The target was a DUF4442 domain-containing protein from Saprospirales, possibly a single domain of the full protein. Its site combined helical surfaces with neighbouring loops, and the binder was a nanobody, numbered here sequentially along its chain. All structures and effects described came from a predictive model, not from measurement, and may not reflect real binding.

Target sequence: MPQATTDTDTSNAAQSLSLTAFIQNLNTPWKLCLYFFRHLPSCWFWGVRVKECTPDKAVVAIPFSWRTQNPFRSTYFAALAGAAELSTGLMAMIAIQDKGRISMLITGMEMKYLRKATGLTIFTCEEGPAIHAAVQRAIETGLGQEVRVHTTGSDADGDVVCEAWFTWSFKRKVQK

Starting nanobody, the initial baseline: EVQLVESGGGLVQAGGSLRLSCVASGITLDNNYNAWYRQPPGNERDWVATIHKSKTYYADSVKGRFTVSRDNAKNTLYLQMNSLEPEDTATYYCWDSKNSIWGQGTLVTVSS

Computed backbone of the complex, before any changes:
Amino acid sequence: MPQATTDTDTSNAAQSLSLTAFIQNLNTPWKLCLYFFRHLPSCWFWGVRVKECTPDKAVVAIPFSWRTQNPFRSTYFAALAGAAELSTGLMAMIAIQDKGRISMLITGMEMKYLRKATGLTIFTCEEGPAIHAAVQRAIETGLGQEVRVHTTGSDADGDVVCEAWFTWSFKRKVQK
Amino acid sequence: EVQLVESGGGLVQAGGSLRLSCVASGITLDNNYNAWYRQPPGNERDWVATIHKSKTYYADSVKGRFTVSRDNAKNTLYLQMNSLEPEDTATYYCWDSKNSIWGQGTLVTVSS
């Protein structure tokens, strides 16, 4: 009878609202600042900001400041790597939302520093669908699934200053 | 209002083919990604395929047999299902990531 369709519609609506609220929180600066302060203080200290976050794309900015500098008046390589990682990690967090208990872990990274980062660096990752597919495959198979994703760091003029690749691993956690 | 409407489901024998359609209204299927899911009777909803621009992704269980595509002029998402097996029996749903919305589903039954 139609009861199963009605239950599915109710579940879809509840799931849509939960995911929409989660993404809205990621795009709300004061909530994200509080999250960084509590759970990722290095990004809080560096002043990392989320400029845009949608299911397919994340845009993360890191300033050049006293907090992010290296001794040669450019942005510290680890601070750049942290912002780069976040641009991919936001998409991983979205992909596991409301999917039960899914572990997410970086198992590798590669970064190329092409030019000095002496101002605002903006990381753009458009690999949301690839991450979503890896998470879904992990759910389907019950096995660990890896995906290598790309993010690009540009200066305020749009010139590429660095590129990074992160390998994310996802696995459905089994209780008891 | 914004909605997704699936069609093209039905009864088909094993080895046969079906093409599912998902027509979007109130939104444009474009810069974000869209997916097909399926829910076998009495089971959880499983991911089937995703399309983003020119890139496609498939669950291992359907890779090589199913093809997802999108016609932006018709604002329609398609799922071509070939070499159907009884295990493919499920209600198929389309999903839009940008608006986080689901269609009502279309039933596919594959008989042996």

The first mutant carried serine in place of Asn32, valine in place of Thr50, tryptophan in place of Tyr57 and phenylalanine in place of Tyr58. In CDR1, Asn32 had hydrogen-bonded to target Asp56. In CDR2, Tyr57 had rested on target Pro129, Ala130 and Ala133, while Thr50 and Tyr58 only grazed the surface. Modelled with the target, the mutant was seemingly a far weaker binder. No reliable pose emerged, though serine may have been too short to keep asparagine's bonds.

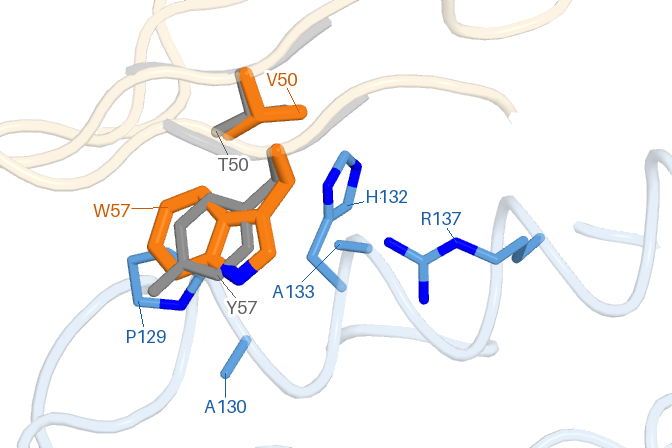
Tryptophan in place of Tyr57 and valine in place of Thr50, overlaid on the baseline pose near target Pro129 and Ala133, with old side chains gray, new ones orange and target residues blue. Each close-up shows one of several predicted models, with close polar atoms joined by dashes; the text goes by what most predictions agree on, which may be fewer bonds.

The next mutant had lysine in place of Asp30, tyrosine in place of Asn32, valine in place of His52 and asparagine in place of Lys55. Asn32 and CDR2's His52 had both hydrogen-bonded to target Asp56, and the others had no steady partner. Relative to the baseline, it was predicted to bind far worse. Its placement was uncertain, perhaps because that aspartate lost its polar partners.

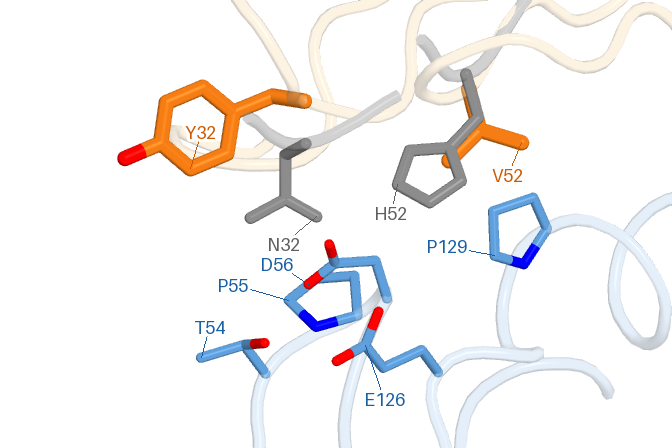
Tyrosine in place of Asn32 and valine in place of His52, overlaid near target Asp56 and Pro129.

Then came tyrosine in place of Asn31, tryptophan in place of both Tyr33 and Tyr57, and leucine in place of Ser100. Asn31 had brushed target Asp56, Tyr33 had lain against target Pro55, Asp56, Pro129 and His132, and Tyr57 had covered the helix from target Pro129 to Ala133. Ser100, in CDR3, had touched target Ser16. The prediction classed this mutant as affinity-enhancing, and it became the baseline.

Both tryptophans kept the old packing, and Trp33 added a hydrogen bond to the backbone of target Pro55. Leu100 retained the backbone bond to target Ser16 and reached target Leu19, Thr20 and Ile23, a largely nonpolar patch suited to an aliphatic side chain. The extra burial plausibly outweighed lost contacts at binder Asn32 and Ser97, although no edit was tested alone.

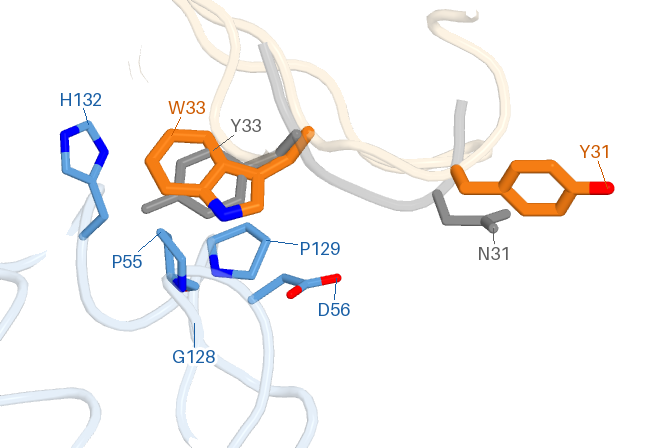
Tryptophan in place of Tyr33 and tyrosine in place of Asn31, near target Pro55, Asp56 and Pro129.

The following mutant put leucine in place of Thr50, phenylalanine in place of Trp57, isoleucine in place of Ser97 and tyrosine in place of Ile101. Only Trp57 had packed firmly, around target Pro129. Under these edits, predicted affinity fell sharply. Without a dependable pose, the smaller ring at 57 could not be separated from possible crowding elsewhere.

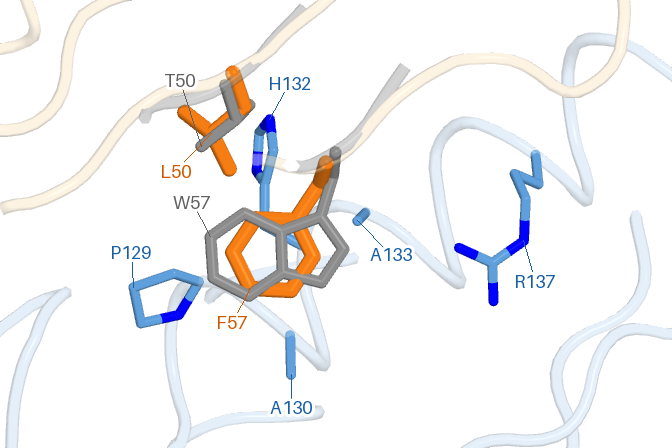
Phenylalanine in place of Trp57 and leucine in place of Thr50, near target Pro129, His132 and Ala133.

The binder was next changed by valine in place of Ala59, asparagine in place of Ser97 and leucine in place of Ile101. These residues had lightly touched target Glu140, Pro55 and Ser16, respectively. What followed for modelled binding was severe impairment. The complex could not be placed with confidence, and such faint contacts did not explain why.

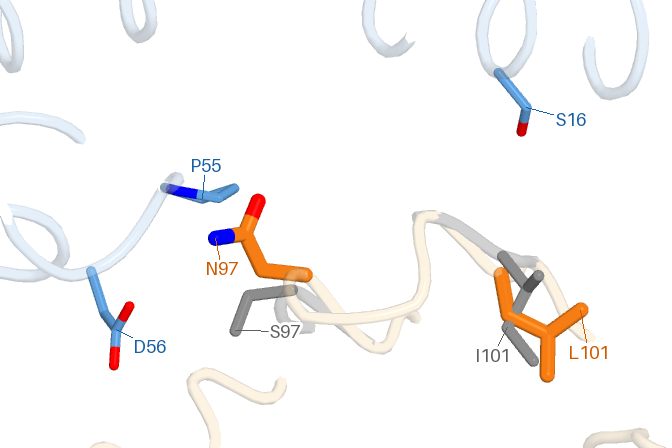
Asparagine in place of Ser97 and leucine in place of Ile101, overlaid near target Ser16 and Pro55.

Another mutant combined alanine in place of Tyr31, serine in place of Thr50, isoleucine in place of Ser97 and tyrosine in place of Leu100. Only Leu100 had made substantial contact, around target Leu19. In the model, this appeared a much weaker binder. It had no trustworthy pose, and a rigid phenol ring may have fitted leucine's patch poorly.

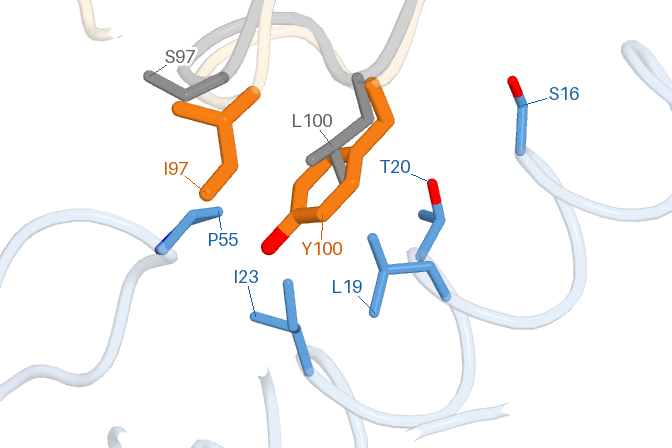
Tyrosine in place of Leu100 and isoleucine in place of Ser97, overlaid near target Leu19, Ile23 and Pro55.

Serine in place of Lys53 was then paired with glutamine in place of Ser97. The old residues had just reached target Glu126 and Pro55, respectively. Compared with the baseline, predicted binding was far poorer. No convincing pose was found. Lost attraction to the glutamate or added bulk beside the proline could have been responsible.

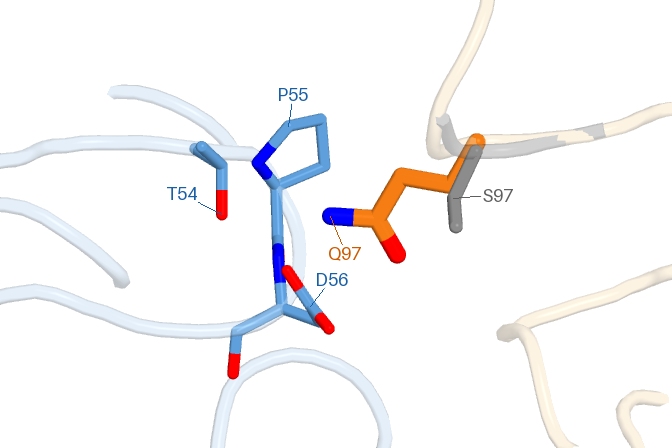
Glutamine in place of Ser97, overlaid near target Thr54, Pro55 and Asp56.

The next edits were phenylalanine in place of His52, methionine in place of Trp95, isoleucine in place of Ser97 and glutamate in place of Leu100. His52 had packed against target Pro129 and Leu100 around target Leu19, while the others made glancing contacts. The model marked the mutant as strongly affinity-lowering. Its pose was unresolved, but burying a carboxylate on a nonpolar patch would be expected to cost energy.

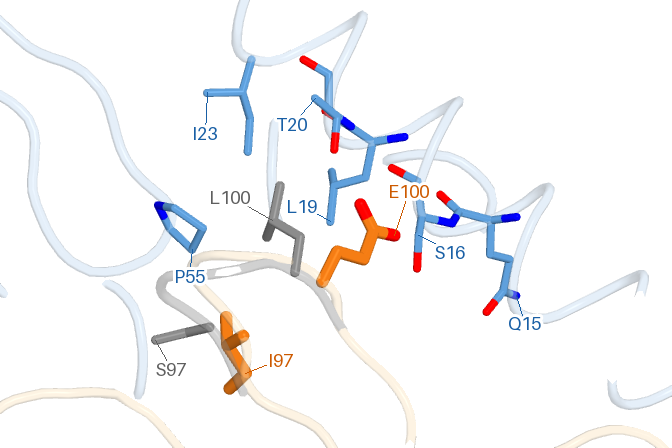
Glutamate in place of Leu100 and isoleucine in place of Ser97, overlaid near target Leu19, Ile23 and Pro55.

A further mutant had serine in place of Tyr31, lysine in place of Thr56, and tyrosine in place of both Trp33 and Trp57. Tyr31 had grazed target Asp56 and Thr56 had no steady partner, whereas the tryptophans had spanned target Pro55 to the Pro129 helix. With these edits, computed affinity went down. The binder adopted a different pose, in which Tyr33 hydrogen-bonded to target Glu126 and packed on target Asp56 and Lys57. Tyr57 kept only target Pro129, so reduced helix coverage may have contributed.

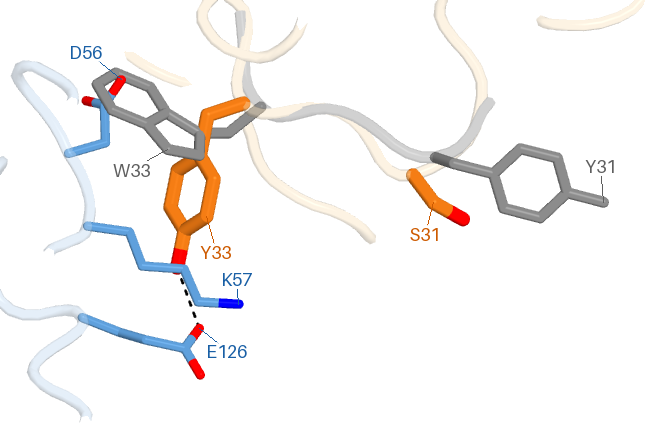
Tyrosine in place of Trp33 and serine in place of Tyr31, near target Asp56, Lys57 and Glu126, with the baseline superimposed.

The baseline then received histidine in place of Tyr31, tyrosine in place of Trp33 and asparagine in place of Ala59. Trp33 had bonded to target Pro55, while the others skimmed target Asp56 and Glu140. The predicted consequence was a large loss of binding. No pose was credible, and since Tyr33 had allowed one before, it was unlikely to be the sole cause.

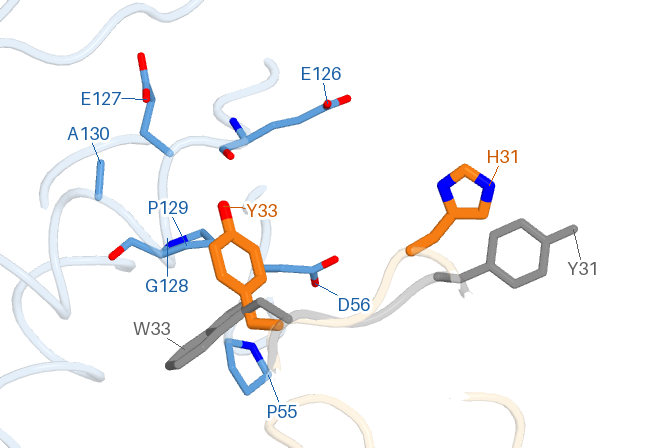
Tyrosine in place of Trp33 and histidine in place of Tyr31, overlaid near target Pro55, Asp56 and Pro129.

Next were arginine in place of both Tyr31 and Ala59, tyrosine in place of Thr50 and leucine in place of Trp57. Only Trp57 had been well seated, on the target's Pro129 helix. The modelled mutant seemed a far weaker binder. Its position was indeterminate, possibly because the ring at 57 was gone or because Arg59 brought like charge toward target Arg137.

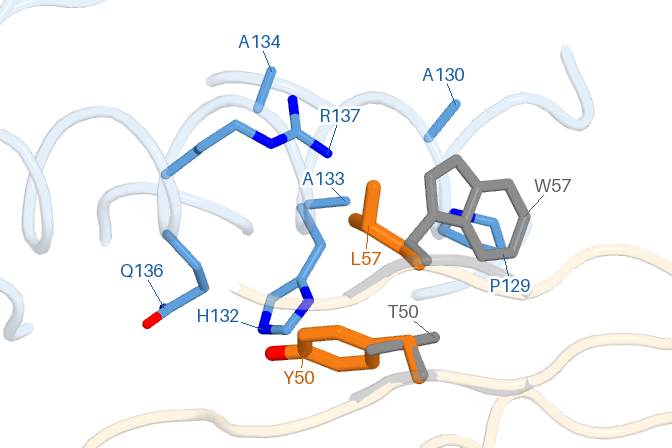
Leucine in place of Trp57 and tyrosine in place of Thr50, overlaid near target Pro129, Ala133 and Arg137.

The following mutant exchanged aromatics, with tryptophan in place of Tyr58 and phenylalanine in place of CDR3's Trp95. The old rings had only brushed target Arg137 and Leu19, respectively. It was predicted to bind better than the baseline, which it replaced.

Trp58 hydrogen-bonded through its backbone to target Arg137, and Phe95 had no steady partner. In the framework, Gln39 gained packing on target Thr8, while Arg45 and Trp102 gained hydrogen bonds to target Gln15 and Ser16. The benefit therefore seemed indirect, perhaps a better seating of the whole binder.

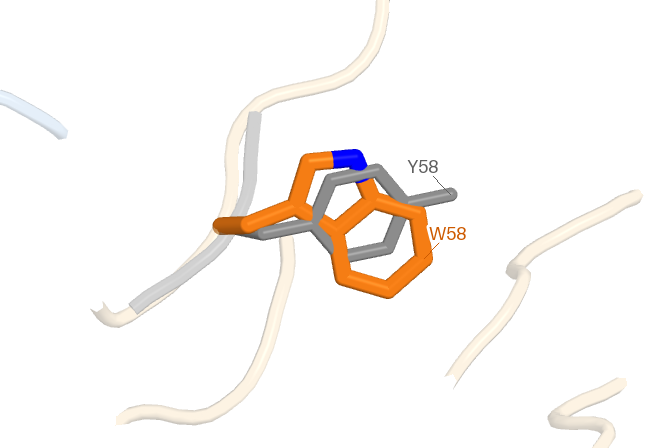
Tryptophan in place of Tyr58, with no target residue near enough to be drawn.

This baseline was given asparagine in place of Tyr31, glycine in place of Ser54, and tyrosine in place of both Trp33 and Trp57. Tyr31 had grazed target Asp56, Ser54 had no steady partner, and the tryptophans had flanked target Pro129. The prediction classed the mutant as affinity-preserving, and the baseline was kept. In a shifted pose, Tyr33 hydrogen-bonded to target Glu126, and framework Gln39 left target Thr8 for target Asn12 and Gln15. These bonds may have offset reduced packing by Tyr57 and the lost bond between binder Tyr37 and target His132.

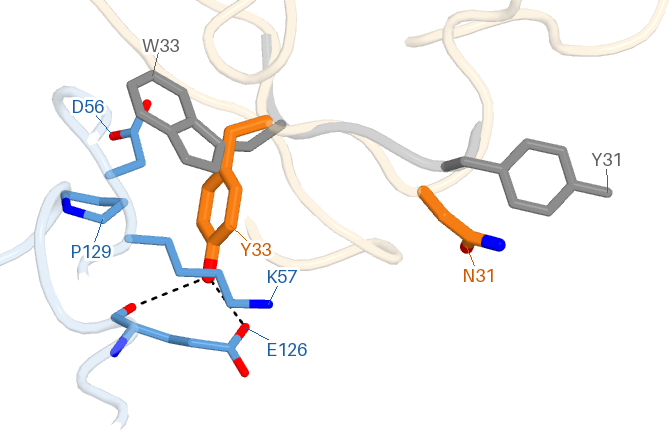
Tyrosine in place of Trp33 and asparagine in place of Tyr31, near target Asp56, Glu126 and Pro129, with the baseline superimposed.

Another mutant carried valine in place of Tyr31, tyrosine in place of Trp33, isoleucine in place of Ala59 and arginine in place of Leu100. Trp33 had packed around target Pro55 and Leu100 on target Leu19 and Thr20, with the others peripheral. Under these edits, expected affinity dropped steeply. No pose was dependable, but a charge at 100 was again a plausible liability.

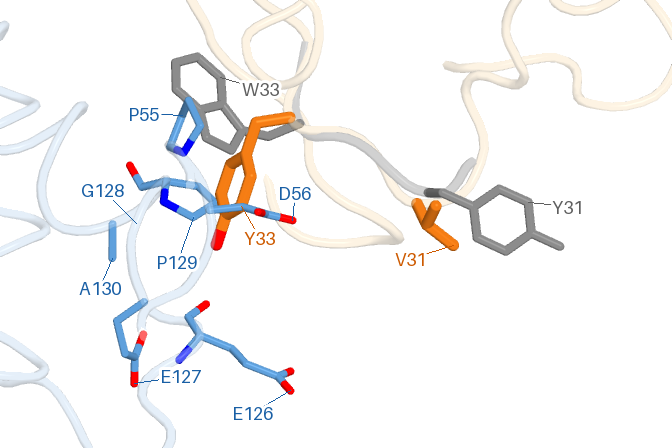
Tyrosine in place of Trp33 and valine in place of Tyr31, overlaid near target Pro55, Asp56 and Pro129.

The binder was then altered by leucine in place of Trp33, valine in place of His52 and asparagine in place of Ala59. Both old rings had pressed on target Pro129, and Ala59 had skimmed target Glu140. Severe impairment of binding was predicted. The model settled on no pose, possibly because proline favors flat rings to stack against.

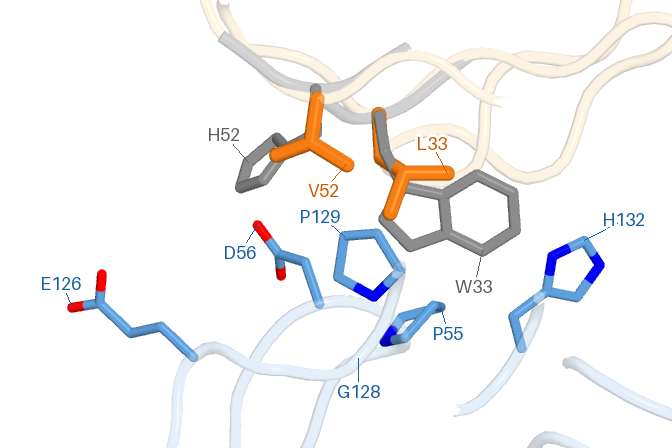
Leucine in place of Trp33 and valine in place of His52, overlaid near target Pro55, Pro129 and His132.

Next came arginine in place of Lys53, threonine in place of Ser97, valine in place of Leu100 and aspartate in place of Ile101. In this baseline, Lys53 had formed a salt bridge with target Glu126, Ser97 had packed on target Pro55, Leu100 had covered target Leu19, and Ile101 had grazed target Ser16. As modelled, the mutant looked a much weaker binder. It lacked a reliable pose, and shortened reach at 100 or the new charge at 101 may have contributed.

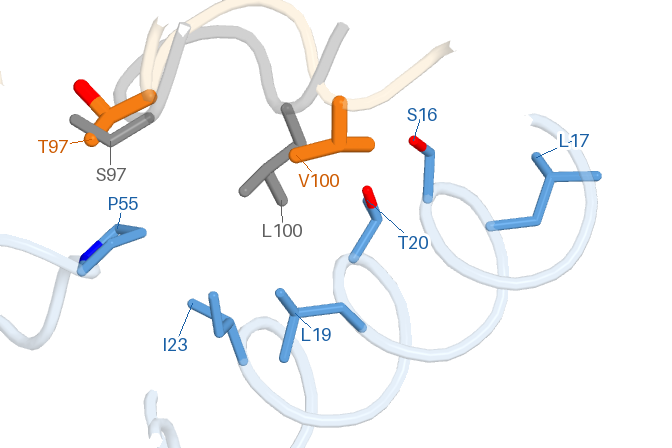
Valine in place of Leu100 and threonine in place of Ser97, overlaid near target Leu19, Thr20 and Pro55.

A further mutant had leucine in place of Tyr31, phenylalanine in place of Trp33 and methionine in place of Ala59. Tyr31 and Ala59 had lightly touched target Asp56 and Glu140, while Trp33 had packed between the target's prolines and bonded to Pro55. Relative to the baseline, the mutant was expected to bind better, and it was carried forward.

The pose shifted. Phe33 packed on target Asp56, Glu126 and Pro129, Met59 reached target Gln136, and Leu31 had no steady partner. Framework Gln39 and Arg45 gained hydrogen bonds around target Asn12, while Tyr37 lost its bond to target His132. A similar shift had earlier brought no gain, so methionine's flexible, nonpolar reach may have helped, though it was not isolated.

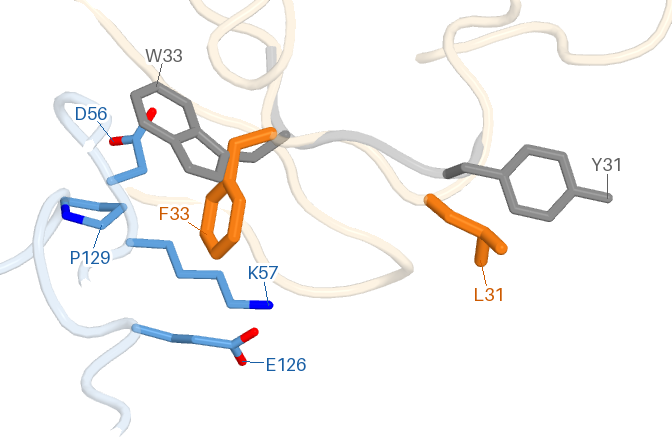
Phenylalanine in place of Trp33 and leucine in place of Tyr31, near target Asp56, Glu126 and Pro129, with the baseline superimposed.

That mutant was the best overall, with a confidently modelled interface and far better predicted binding than the start. It retained the edits Leu31, Phe33, Trp57, Trp58, Met59, Phe95 and Leu100.

Final sequence: EVQLVESGGGLVQAGGSLRLSCVASGITLDLNFNAWYRQPPGNERDWVATIHKSKTWWMDSVKGRFTVSRDNAKNTLYLQMNSLEPEDTATYYCFDSKNLIWGQGTLVTVSS

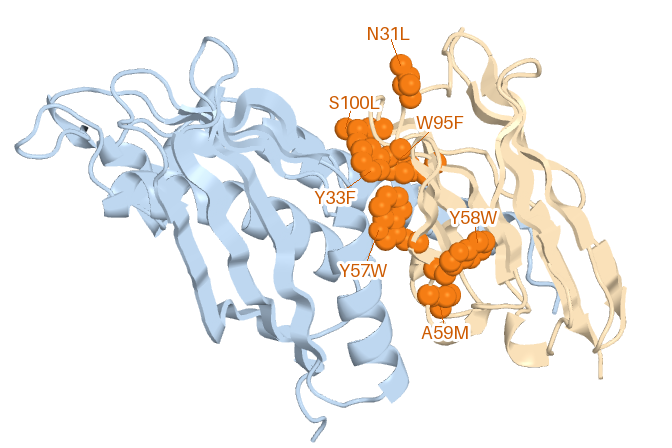
The whole final complex, with the target pale blue, the binder pale orange and side chains differing from the start as orange spheres.

For this target, the predictions favored aromatic rings at binder positions 33 and 57 around target Pro129, leucine at 100 against the helix bearing target Ile23, and methionine at 59 beside target Gln136. They also favored a small polar serine at 97, which finally hydrogen-bonded to target Thr54 and Asp56. Position 31 had no steady contact.

The unedited framework carried much of the interface. Its Gln39, Arg45 and Tyr93 offered polar groups around target Asn12, Asp46 paired with target Lys99, and Ser61 bonded to target Glu140, while Trp47 and Trp102 laid their rings on the helices. The predictions disfavored mutants with a nonaromatic residue at 33 or 57, a charge at 100, a larger residue at 97, or any replacement of Thr50 or His52. Because those edits always came with others, each remained a caution rather than an established rule.